Mutating a minibinder against a PaaI family thioesterase

The target is a bacterial PaaI family thioesterase: MASSDNRRDSPLGHHLGFEPSVVDDEHAVQRLLIQPHHTNPTGAIHGGVIIALADNLATAMAGRANAGSAAEGKFMVGVDLHAVMLRNQQGGTITAESRVVRRGRRVTVIRTIVSGDDGKALAEVTTTHIPA

The starting minibinder is: SVNYDGKTVEEAKEALRRDMPAILGVLNYLRRNAGDSSNAEELADLAEFARKALDKFGLEYDPDTNAIVVKPGADRELVRALIRDVLRDMRAQ

A model of the two together, with the target as the first chain:
């Protein structure tokens, strides 16, 4: 992968219905309108859906965060994902916001907070990416 | 003061807050219906609507990445701040 394939729309994100993101090399935001198939039997949002939104956005951001660096254009491989699940909600809308925490020569660390309808964090997700 | 289409920053933010739900709805519709030749003219009209609506704010949609990006020459930090606030607040009062 010699181009910015990190940024390409993912089949999983398409299947789950992730809205168009707003993204650049330092900051990104993406929403998901929760549908029944995103929920567990209690109506709460499946934790995997929350994590998938965060990981999708962070992966796209990692490919933009290396613009202008020696790693520019290289695929950024996710090598770690750590999630803290804080809250949930019944349906509604969730919003992921990603920011670059560390932009090193070989390592990019991105933090993503997924918020619910009331603006409170549902999850905090940290991802680490390295050039392939 | 920074202006978008002759507006102050606060007026631009309010206009974006008002318009963004419709823009996202149209983009989602276009994405779901990509390749449906039965309504090709209507889909093209909606795509042009979304393009023009985003252009007012210095934005463009890239379907290959499913991303709205800031156009070259726009005030990137200002637009980023406006969009962050708007997307976070779209279901607030």
């Amino acid at each position: 992968m010699a181009s910015s394939d990190n940024r390409r729309d993912s089949p999983l994100g398409h299947h789950l219905g992730f809205e168009p993101s707003v993204v650049d090399d330092e900051h990104a935001v993406q929403r998901l309108l929760i549908q029944p198939h995103h929920t567990n039997p209690t109506g709460a949002i499946h934790g995997g859906v929350i994590i998938a939104l965060a990981d999708n956005l962070a992966t796209a951001m990692a490919g933009r965060a290396n613009a202008g660096s020696a790693a520019e254009g290289k695929f950024m491989v996710g090598v770690d994902l750590h999630a803290v699940m804080l809250r949930n909600q019944q349906g509604g809308t969730i919003t992921a916001e990603s920011r670059v925490v560390r932009r090193g020569r070989r390592v990019t660390v991105i933090r993503t907070i997924v918020s619910g309808d009331d603006g409170k964090a549902l999850a905090e997700v940290t991802t680490t990416h390295i050039p392939a | 003061s920074v202006n978008y289409d002759g507006k102050t920053v606060e007026e631009a933010k309010e206009a974006l807050r008002r318009d963004m739900p419709a823009i996202l709805g149209v983009l989602n519709y276009l994405r779901r219906n990509a390749g449906d030749s039965s309504n090709a003219e209507e889909l093209a009209d909606l795509a042009e609507f979304a393009r023009k609506a985003l252009d007012k704010f210095g934005l463009e949609y890239d379907p290959d990445t499913n991303a709205i990006v800031v156009k070259p020459g726009a005030d990137r930090e200002l637009v980023r701040a406006l969009i962050r606030d708007v997307l976070r607040d779209m279901r607030a009062q």

Nothing here is measured; every structure and every outcome is a computed prediction.

Q: What would you expect the binder mutations Ile68→Tyr + Arg76→Asn to do to binding, if anything?

A: Weaken it greatly, by prediction, with no reliable placement on the target. In the parent sequence, Ile68 lies in strand 2, pairing its backbone with target Ser21 and Val23 and resting against Pro20 and Val22. Arg76, in helix 3, forms a salt bridge with target Asp25. Tyrosine may be too bulky here, though either mutation could be responsible.

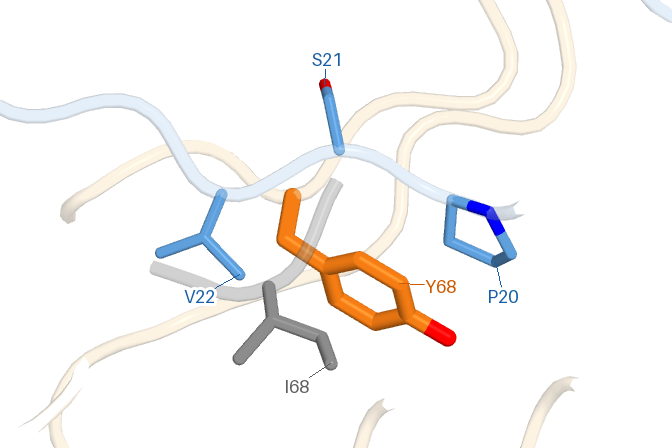
Ile68→Tyr, with the old side chain gray, the new one orange, and target Pro20, Ser21 and Val22 blue. Throughout, dashed lines are the polar contacts of just the one model drawn; the text counts only contacts that most of the models share.

Q: Is Asn66→Gln + Arg80→Ala predicted to strengthen or weaken binding?

A: Predicted to weaken it sharply, leaving the docking uncertain. Binder Asn66, in strand 2, hydrogen-bonds to target Ser21 and the Phe18 backbone, a geometry that longer glutamine may miss. Alanine also cannot form the helix 3 salt bridge from Arg80 to target Asp24.

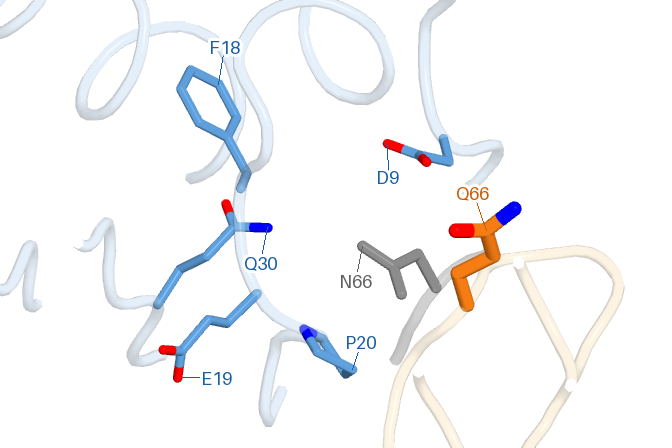
Asn66→Gln beside target Asp9, Phe18, Glu19 and Pro20.

Q: True or false: Arg76→Leu + Leu87→Met strengthens binding.

A: False; predicted binding is essentially unchanged, and the parent sequence stays. In helix 3, Met87 keeps leucine's contacts with target Val22 and Val29 and also reaches target Arg31. Leu76 gives up the salt bridge to target Asp25, suggesting that this pair is dispensable.

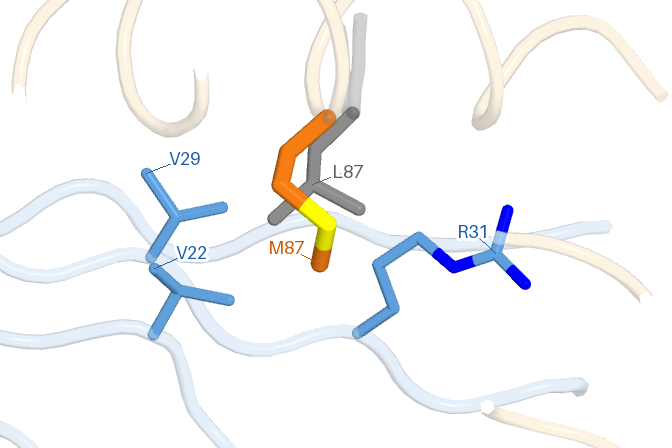
Leu87→Met beside target Val22, Val29 and Arg31.

Q: Should Arg31→Glu + Ala67→Pro + Arg76→His keep, gain or lose binding?

A: It is expected to lose a great deal, and no convincing complex forms. Binder Arg31, in helix 1, pairs with target Asp9, which glutamate might repel. Ala67 only grazes the target, but proline could distort the strand between its hydrogen-bonded neighbors. His76 also replaces the partner of target Asp25.

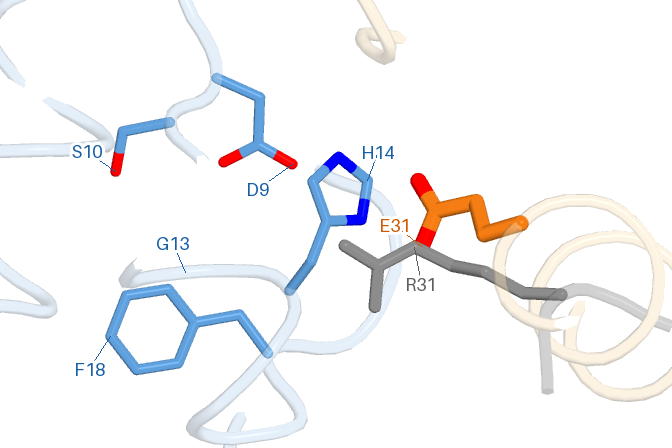
Binder Arg31→Glu near target Asp9, His14 and Phe18.

Q: Is Lys56→Arg + Pro72→Lys an improvement over the parent sequence?

A: No, it is predicted to be on par. Neither position, one in helix 2 and one in a loop, makes lasting contact with the target before or after.

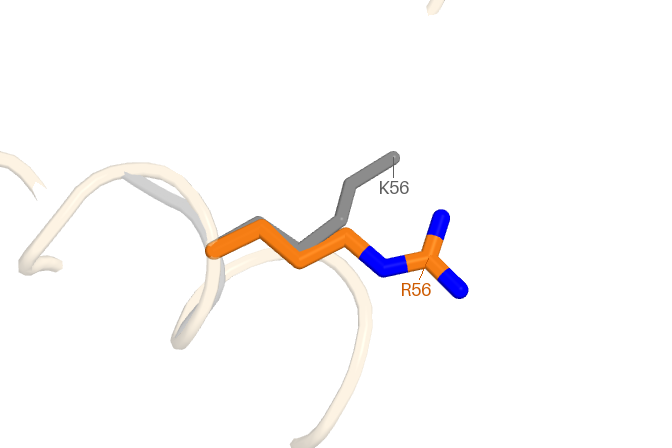
Lys56→Arg, with no target residue near enough to draw.

Q: What, if anything, would Leu24→Met + Asn28→His + Asp64→Ser do to binding?

A: Probably nothing, according to the prediction. In helix 1, Met24 still covers target Pro20, while His28 touches Gly17 instead of Glu19. Loop residue 64 bonds to target Asp9 through its backbone, which serine does too.

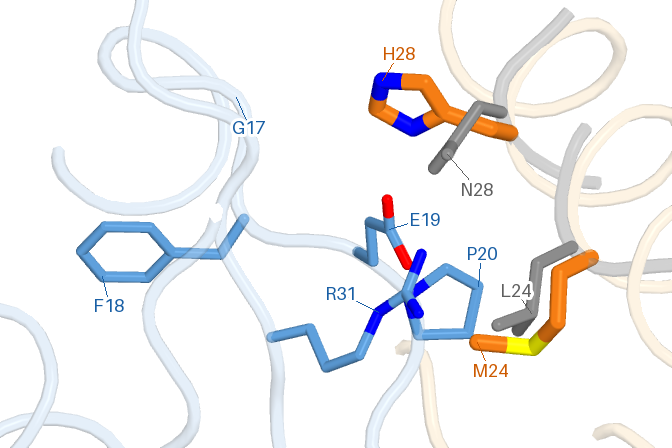
Asn28→His and Leu24→Met near target Gly17, Glu19 and Pro20.

Q: Is Tyr61→Phe + Asp64→Tyr predicted to strengthen or weaken binding?

A: Neither; predicted binding stays about the same. Phe61, in strand 1, keeps a ring against target Pro20, and Tyr64 adds contacts with target Asp5 and Arg8. Binder Thr65 gains a hydrogen bond to target Arg64 while Asn66 loses its bond to target Phe18, so the changes may cancel.

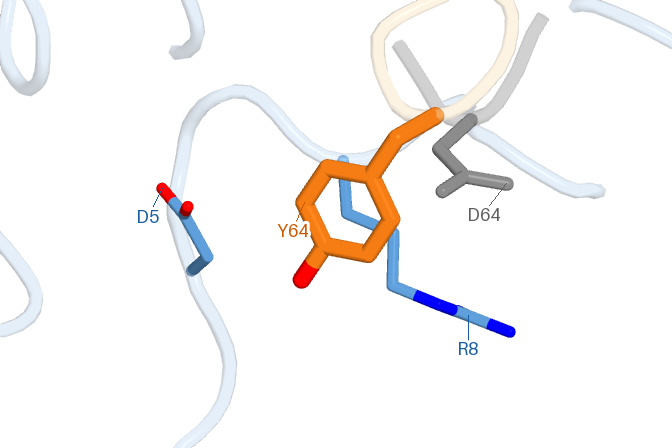
Asp64→Tyr beside target Asp5 and Arg8.

Q: True or false: Tyr61→Lys + Ala67→Gly strengthens binding.

A: False; modelled binding is far weaker, and the binder finds no definite seat. Lysine replaces the ring on target Pro20 with a flexible, charged chain, and glycine may loosen strand 2. Their effects cannot be separated.

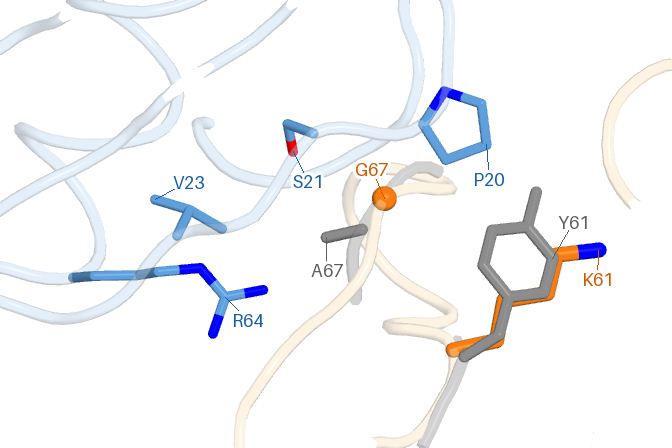
Ala67→Gly and Tyr61→Lys, overlaid on the parent's pose, near target Pro20, Ser21, Val23 and Arg64.

Q: Would you expect Tyr61→Val + Arg80→Thr to keep, gain or lose binding?

A: A large loss is predicted, with no trustworthy bound structure. Valine may be too short to reach target Pro20, and threonine lacks the charge and length that Arg80 brings to target Asp24 and His27.

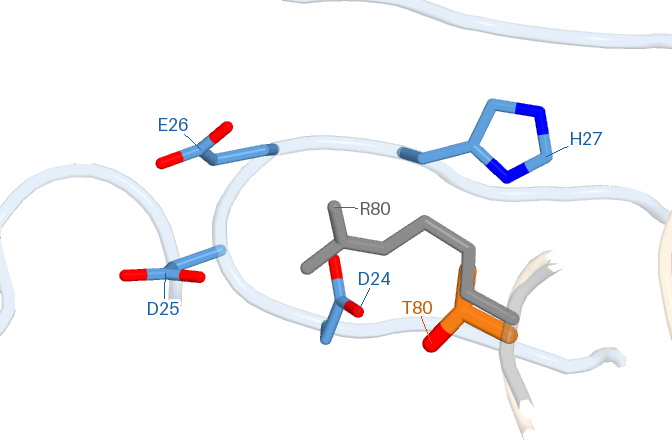
Arg80→Thr, overlaid on the parent's pose, near target Asp24, Asp25, Glu26 and His27.

Q: Does Tyr61→Phe + Arg88→Val improve on the parent sequence?

A: No, computed binding is level. Phe61 again meets target Pro20, so the tyrosine hydroxyl seems unnecessary, and position 88 in helix 3 stays out of contact. Binder Arg80 switches from target Asp24 to Asp25, while Ile83 and Arg84 let go of target Val22 and His27.

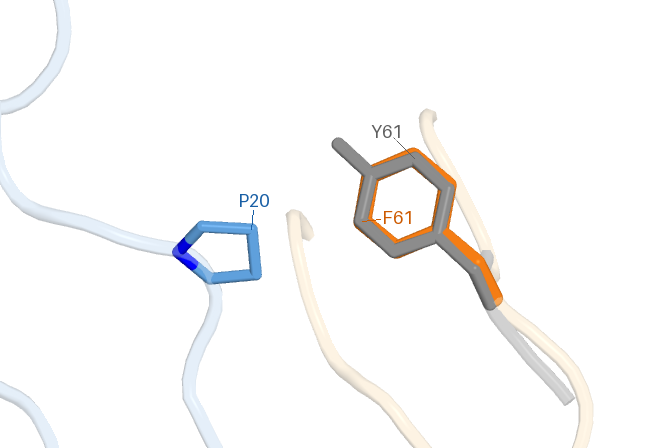
Tyr61→Phe beside target Pro20.

Q: What would you expect from Thr65→Ser + Ala67→Ser?

A: Little change in predicted binding. Loop residue Ser65 touches target Arg7 as threonine does, and Ser67 adds a hydrogen bond to target Ser21. That bond may merely replace one with water.

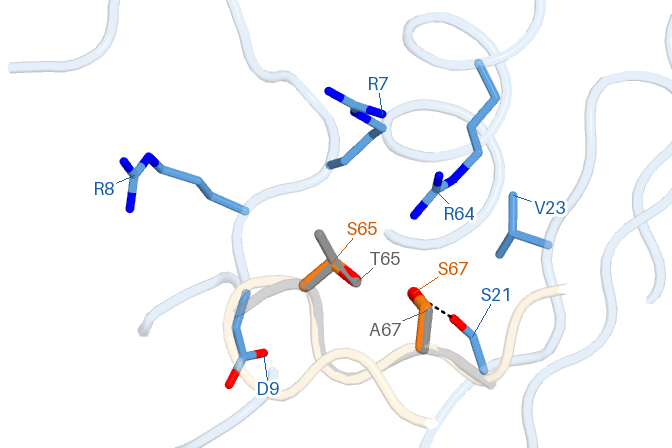
Thr65→Ser and Ala67→Ser near target Arg7, Ser21 and Val23.

Q: Is Ile68→Tyr + Arg91→Trp predicted to strengthen or weaken binding?

A: Predicted to weaken it severely, with the complex left undefined. Arg91, in helix 3, has no stable target contact in the parent. Both designs carrying Tyr68 fare badly, which suggests, without isolating it, that the ring crowds target Pro20 and Val22.

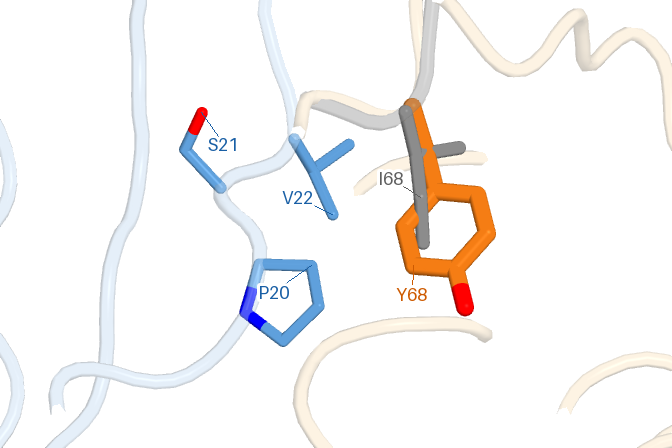
Ile68→Tyr beside target Pro20, Ser21 and Val22.

Q: True or false: Leu24→Phe + Leu27→Asp strengthens binding.

A: False; predicted binding falls steeply, and no clear docking remains. Both helix 1 leucines lie against target Pro20. Burying aspartate against that nonpolar ring is probably costly, and phenylalanine may add crowding.

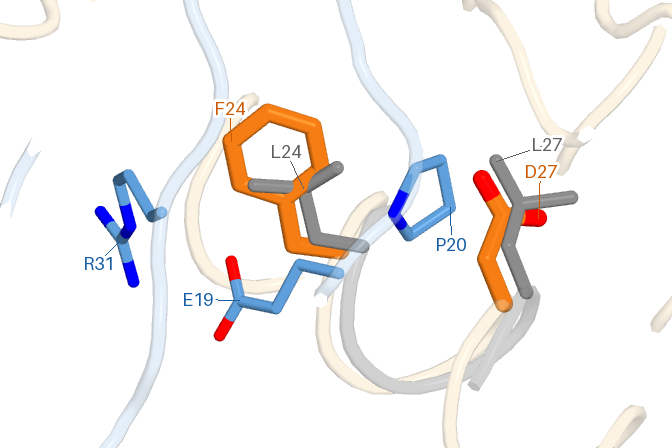
Leu24→Phe and Leu27→Asp near target Glu19, Pro20 and Arg31.

Q: Is Arg31→His + Asn66→Ser + Met90→Glu expected to keep, gain or lose binding?

A: Expected to lose it, with the binder's position in doubt. Binder Arg31 and Asn66 both contact target Asp9 and hydrogen-bond to the Phe18 backbone, and shorter replacements may not reach. Met90, in helix 3, only brushes target Arg31, so its share is unclear.

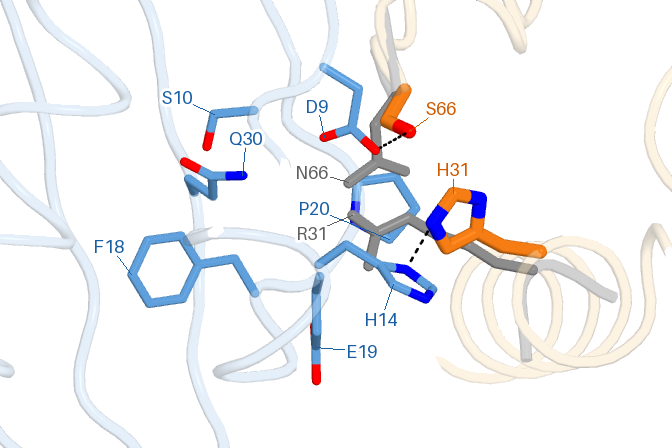
Binder Asn66→Ser and Arg31→His near target Asp9, His14, Phe18 and Pro20.

Q: Is Val70→Arg + Leu87→Gln an improvement over the parent sequence?

A: Yes, a large predicted improvement, and this design becomes the parent sequence. Gln87 retains leucine's contacts with target Val22 and Val29 and adds hydrogen bonds to His27 and the Val22 backbone. In strand 2, where valine made no lasting contact, Arg70 bonds through its backbone to target Arg64.

The binder shifts, bringing Asn28 onto target Pro20 and Val69 onto target Arg64, while its Tyr61, Asp64 and Thr65 lose their contacts. The new hydrogen bonds plausibly help, but neither mutation can claim the gain alone.

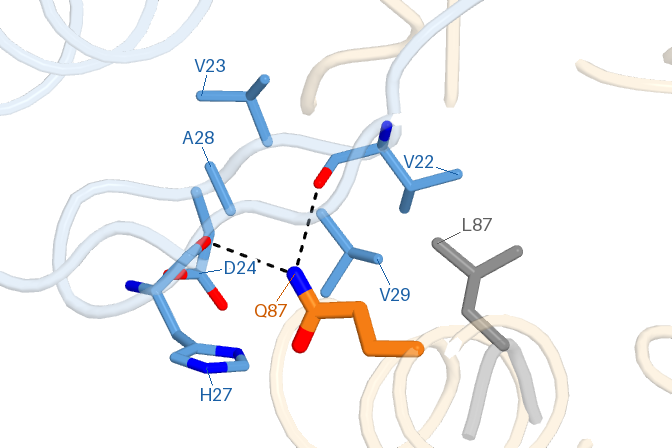
Leu87→Gln, with the old binder overlaid on the new pose, near target Val22, His27 and Val29.

Q: What would Asn66→Ser + Arg80→His do to binding, if anything?

A: Weaken it, by prediction. Ser66 keeps the backbone bonds to target Ser21 but loses asparagine's bonds to the Phe18 and Glu19 backbone. His80 still touches target Asp24 but lacks the salt bridge Arg80 now makes with target Glu26. Binder Arg31 also loses its bridge to target Asp9. Any of these polar losses could matter.

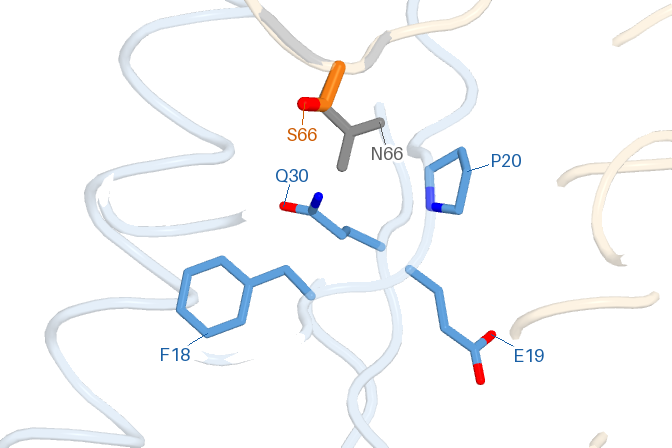
Asn66→Ser near target Phe18, Glu19 and Pro20.

Q: Is Arg70→Glu + Gln93→Glu predicted to strengthen or weaken binding?

A: Predicted to weaken it greatly. The binder moves, its positions 69 and 70 leave target Arg64, and terminal residue 93 loses its faint touch on target Arg31. Glutamate might seem a natural partner for arginine, yet no pair forms; perhaps added negative charge suits this acid-rich site poorly.

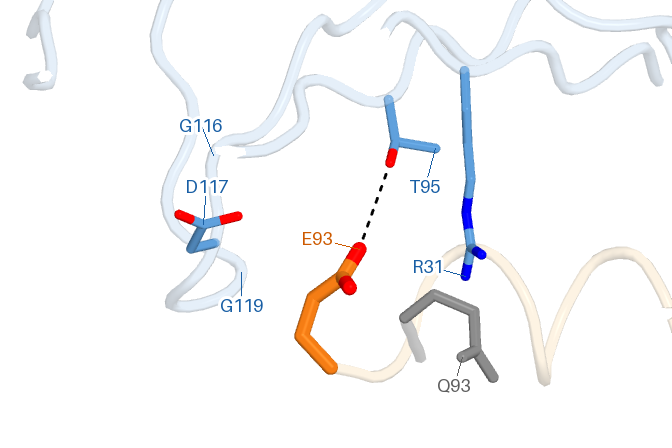
Gln93→Glu near target Arg31, Thr95 and Asp117.

Q: True or false: Leu30→Ile + Arg31→Asn + Ile83→Leu strengthens binding.

A: True, predicted binding improves, and all three enter the parent sequence. In helix 1, position 30 stays off the target, while Asn31 keeps a backbone hydrogen bond to target His14 but gives up the Asp9 salt bridge. Leu83, in helix 3, holds target Val22 but leaves Asp24. These contacts do not explain the gain.

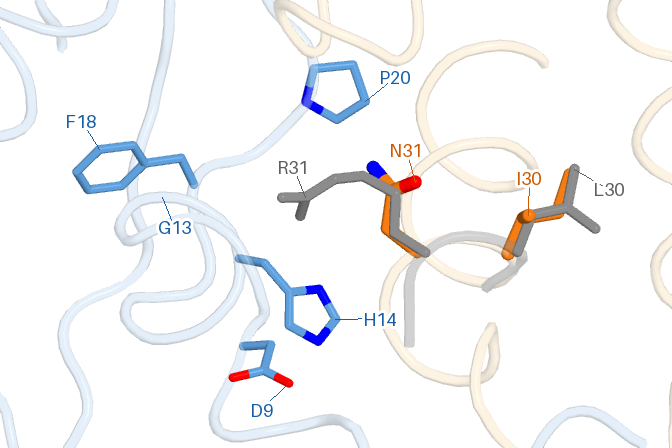
Binder Arg31→Asn and Leu30→Ile near target Asp9, His14 and Phe18.

Q: Should Ala22→Lys + Gln87→Phe keep, gain or lose binding?

A: It is expected to gain, and both mutations are kept. Phe87 trades glutamine's hydrogen bonds for broader packing across target Val22, Asp24, His27, Ala28 and Val29, and binder Arg80 regains its salt bridge to target Asp24. Binder position 22, in helix 1, stays clear of the target, so the ring is the likelier cause, though it is not tested alone.

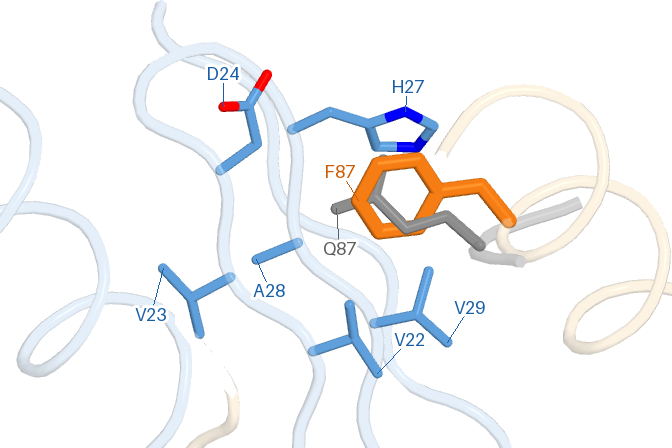
Gln87→Phe beside target Val22, Asp24, His27, Ala28 and Val29.

This last design is the best overall, predicted to bind far better than the start. It carries Ala22→Lys + Leu30→Ile + Arg31→Asn + Val70→Arg + Ile83→Leu + Leu87→Phe.

Its sequence is: SVNYDGKTVEEAKEALRRDMPKILGVLNYINRNAGDSSNAEELADLAEFARKALDKFGLEYDPDTNAIVRKPGADRELVRALLRDVFRDMRAQ

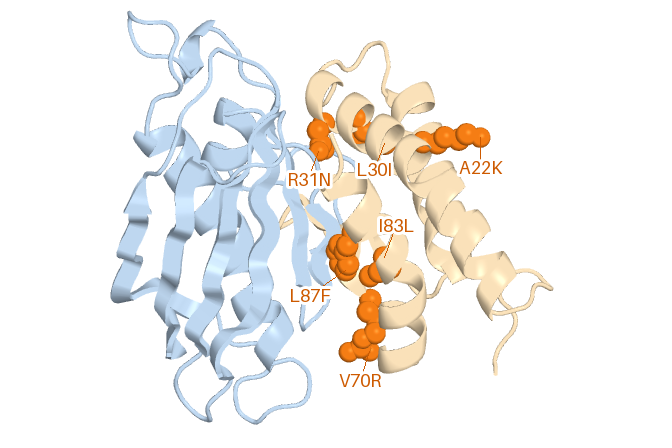
The final complex, with the target pale blue, the binder pale orange, and side chains that differ from the start as orange spheres.

What does this target want? The predictions favor a binder strand paired with target Ser21 and Val23, with asparagine at 66, isoleucine at 68, and positions 69 and 70 against target Arg64. Around it they favor nonpolar cover: Leu24 and Leu27 on target Pro20, and Met20, Leu83, Phe87 and Met90 on target Val22, with the ring extending to target His27 and Val29. Along helix 3, Arg76 and Arg80 meet the target's acidic Asp24 to Glu26, and Arg91 meets its Glu97, although Arg76 appears replaceable in the starting design.

The predictions disfavor designs with tyrosine at 68, proline or glycine at 67, aspartate at 27, glutamate at 31 or 70, or replacements for Asn66 or Arg80, as well as lysine or valine at 61 in the starting pose. Each warning comes from mutations made in combination, so the blame on any one residue remains an inference.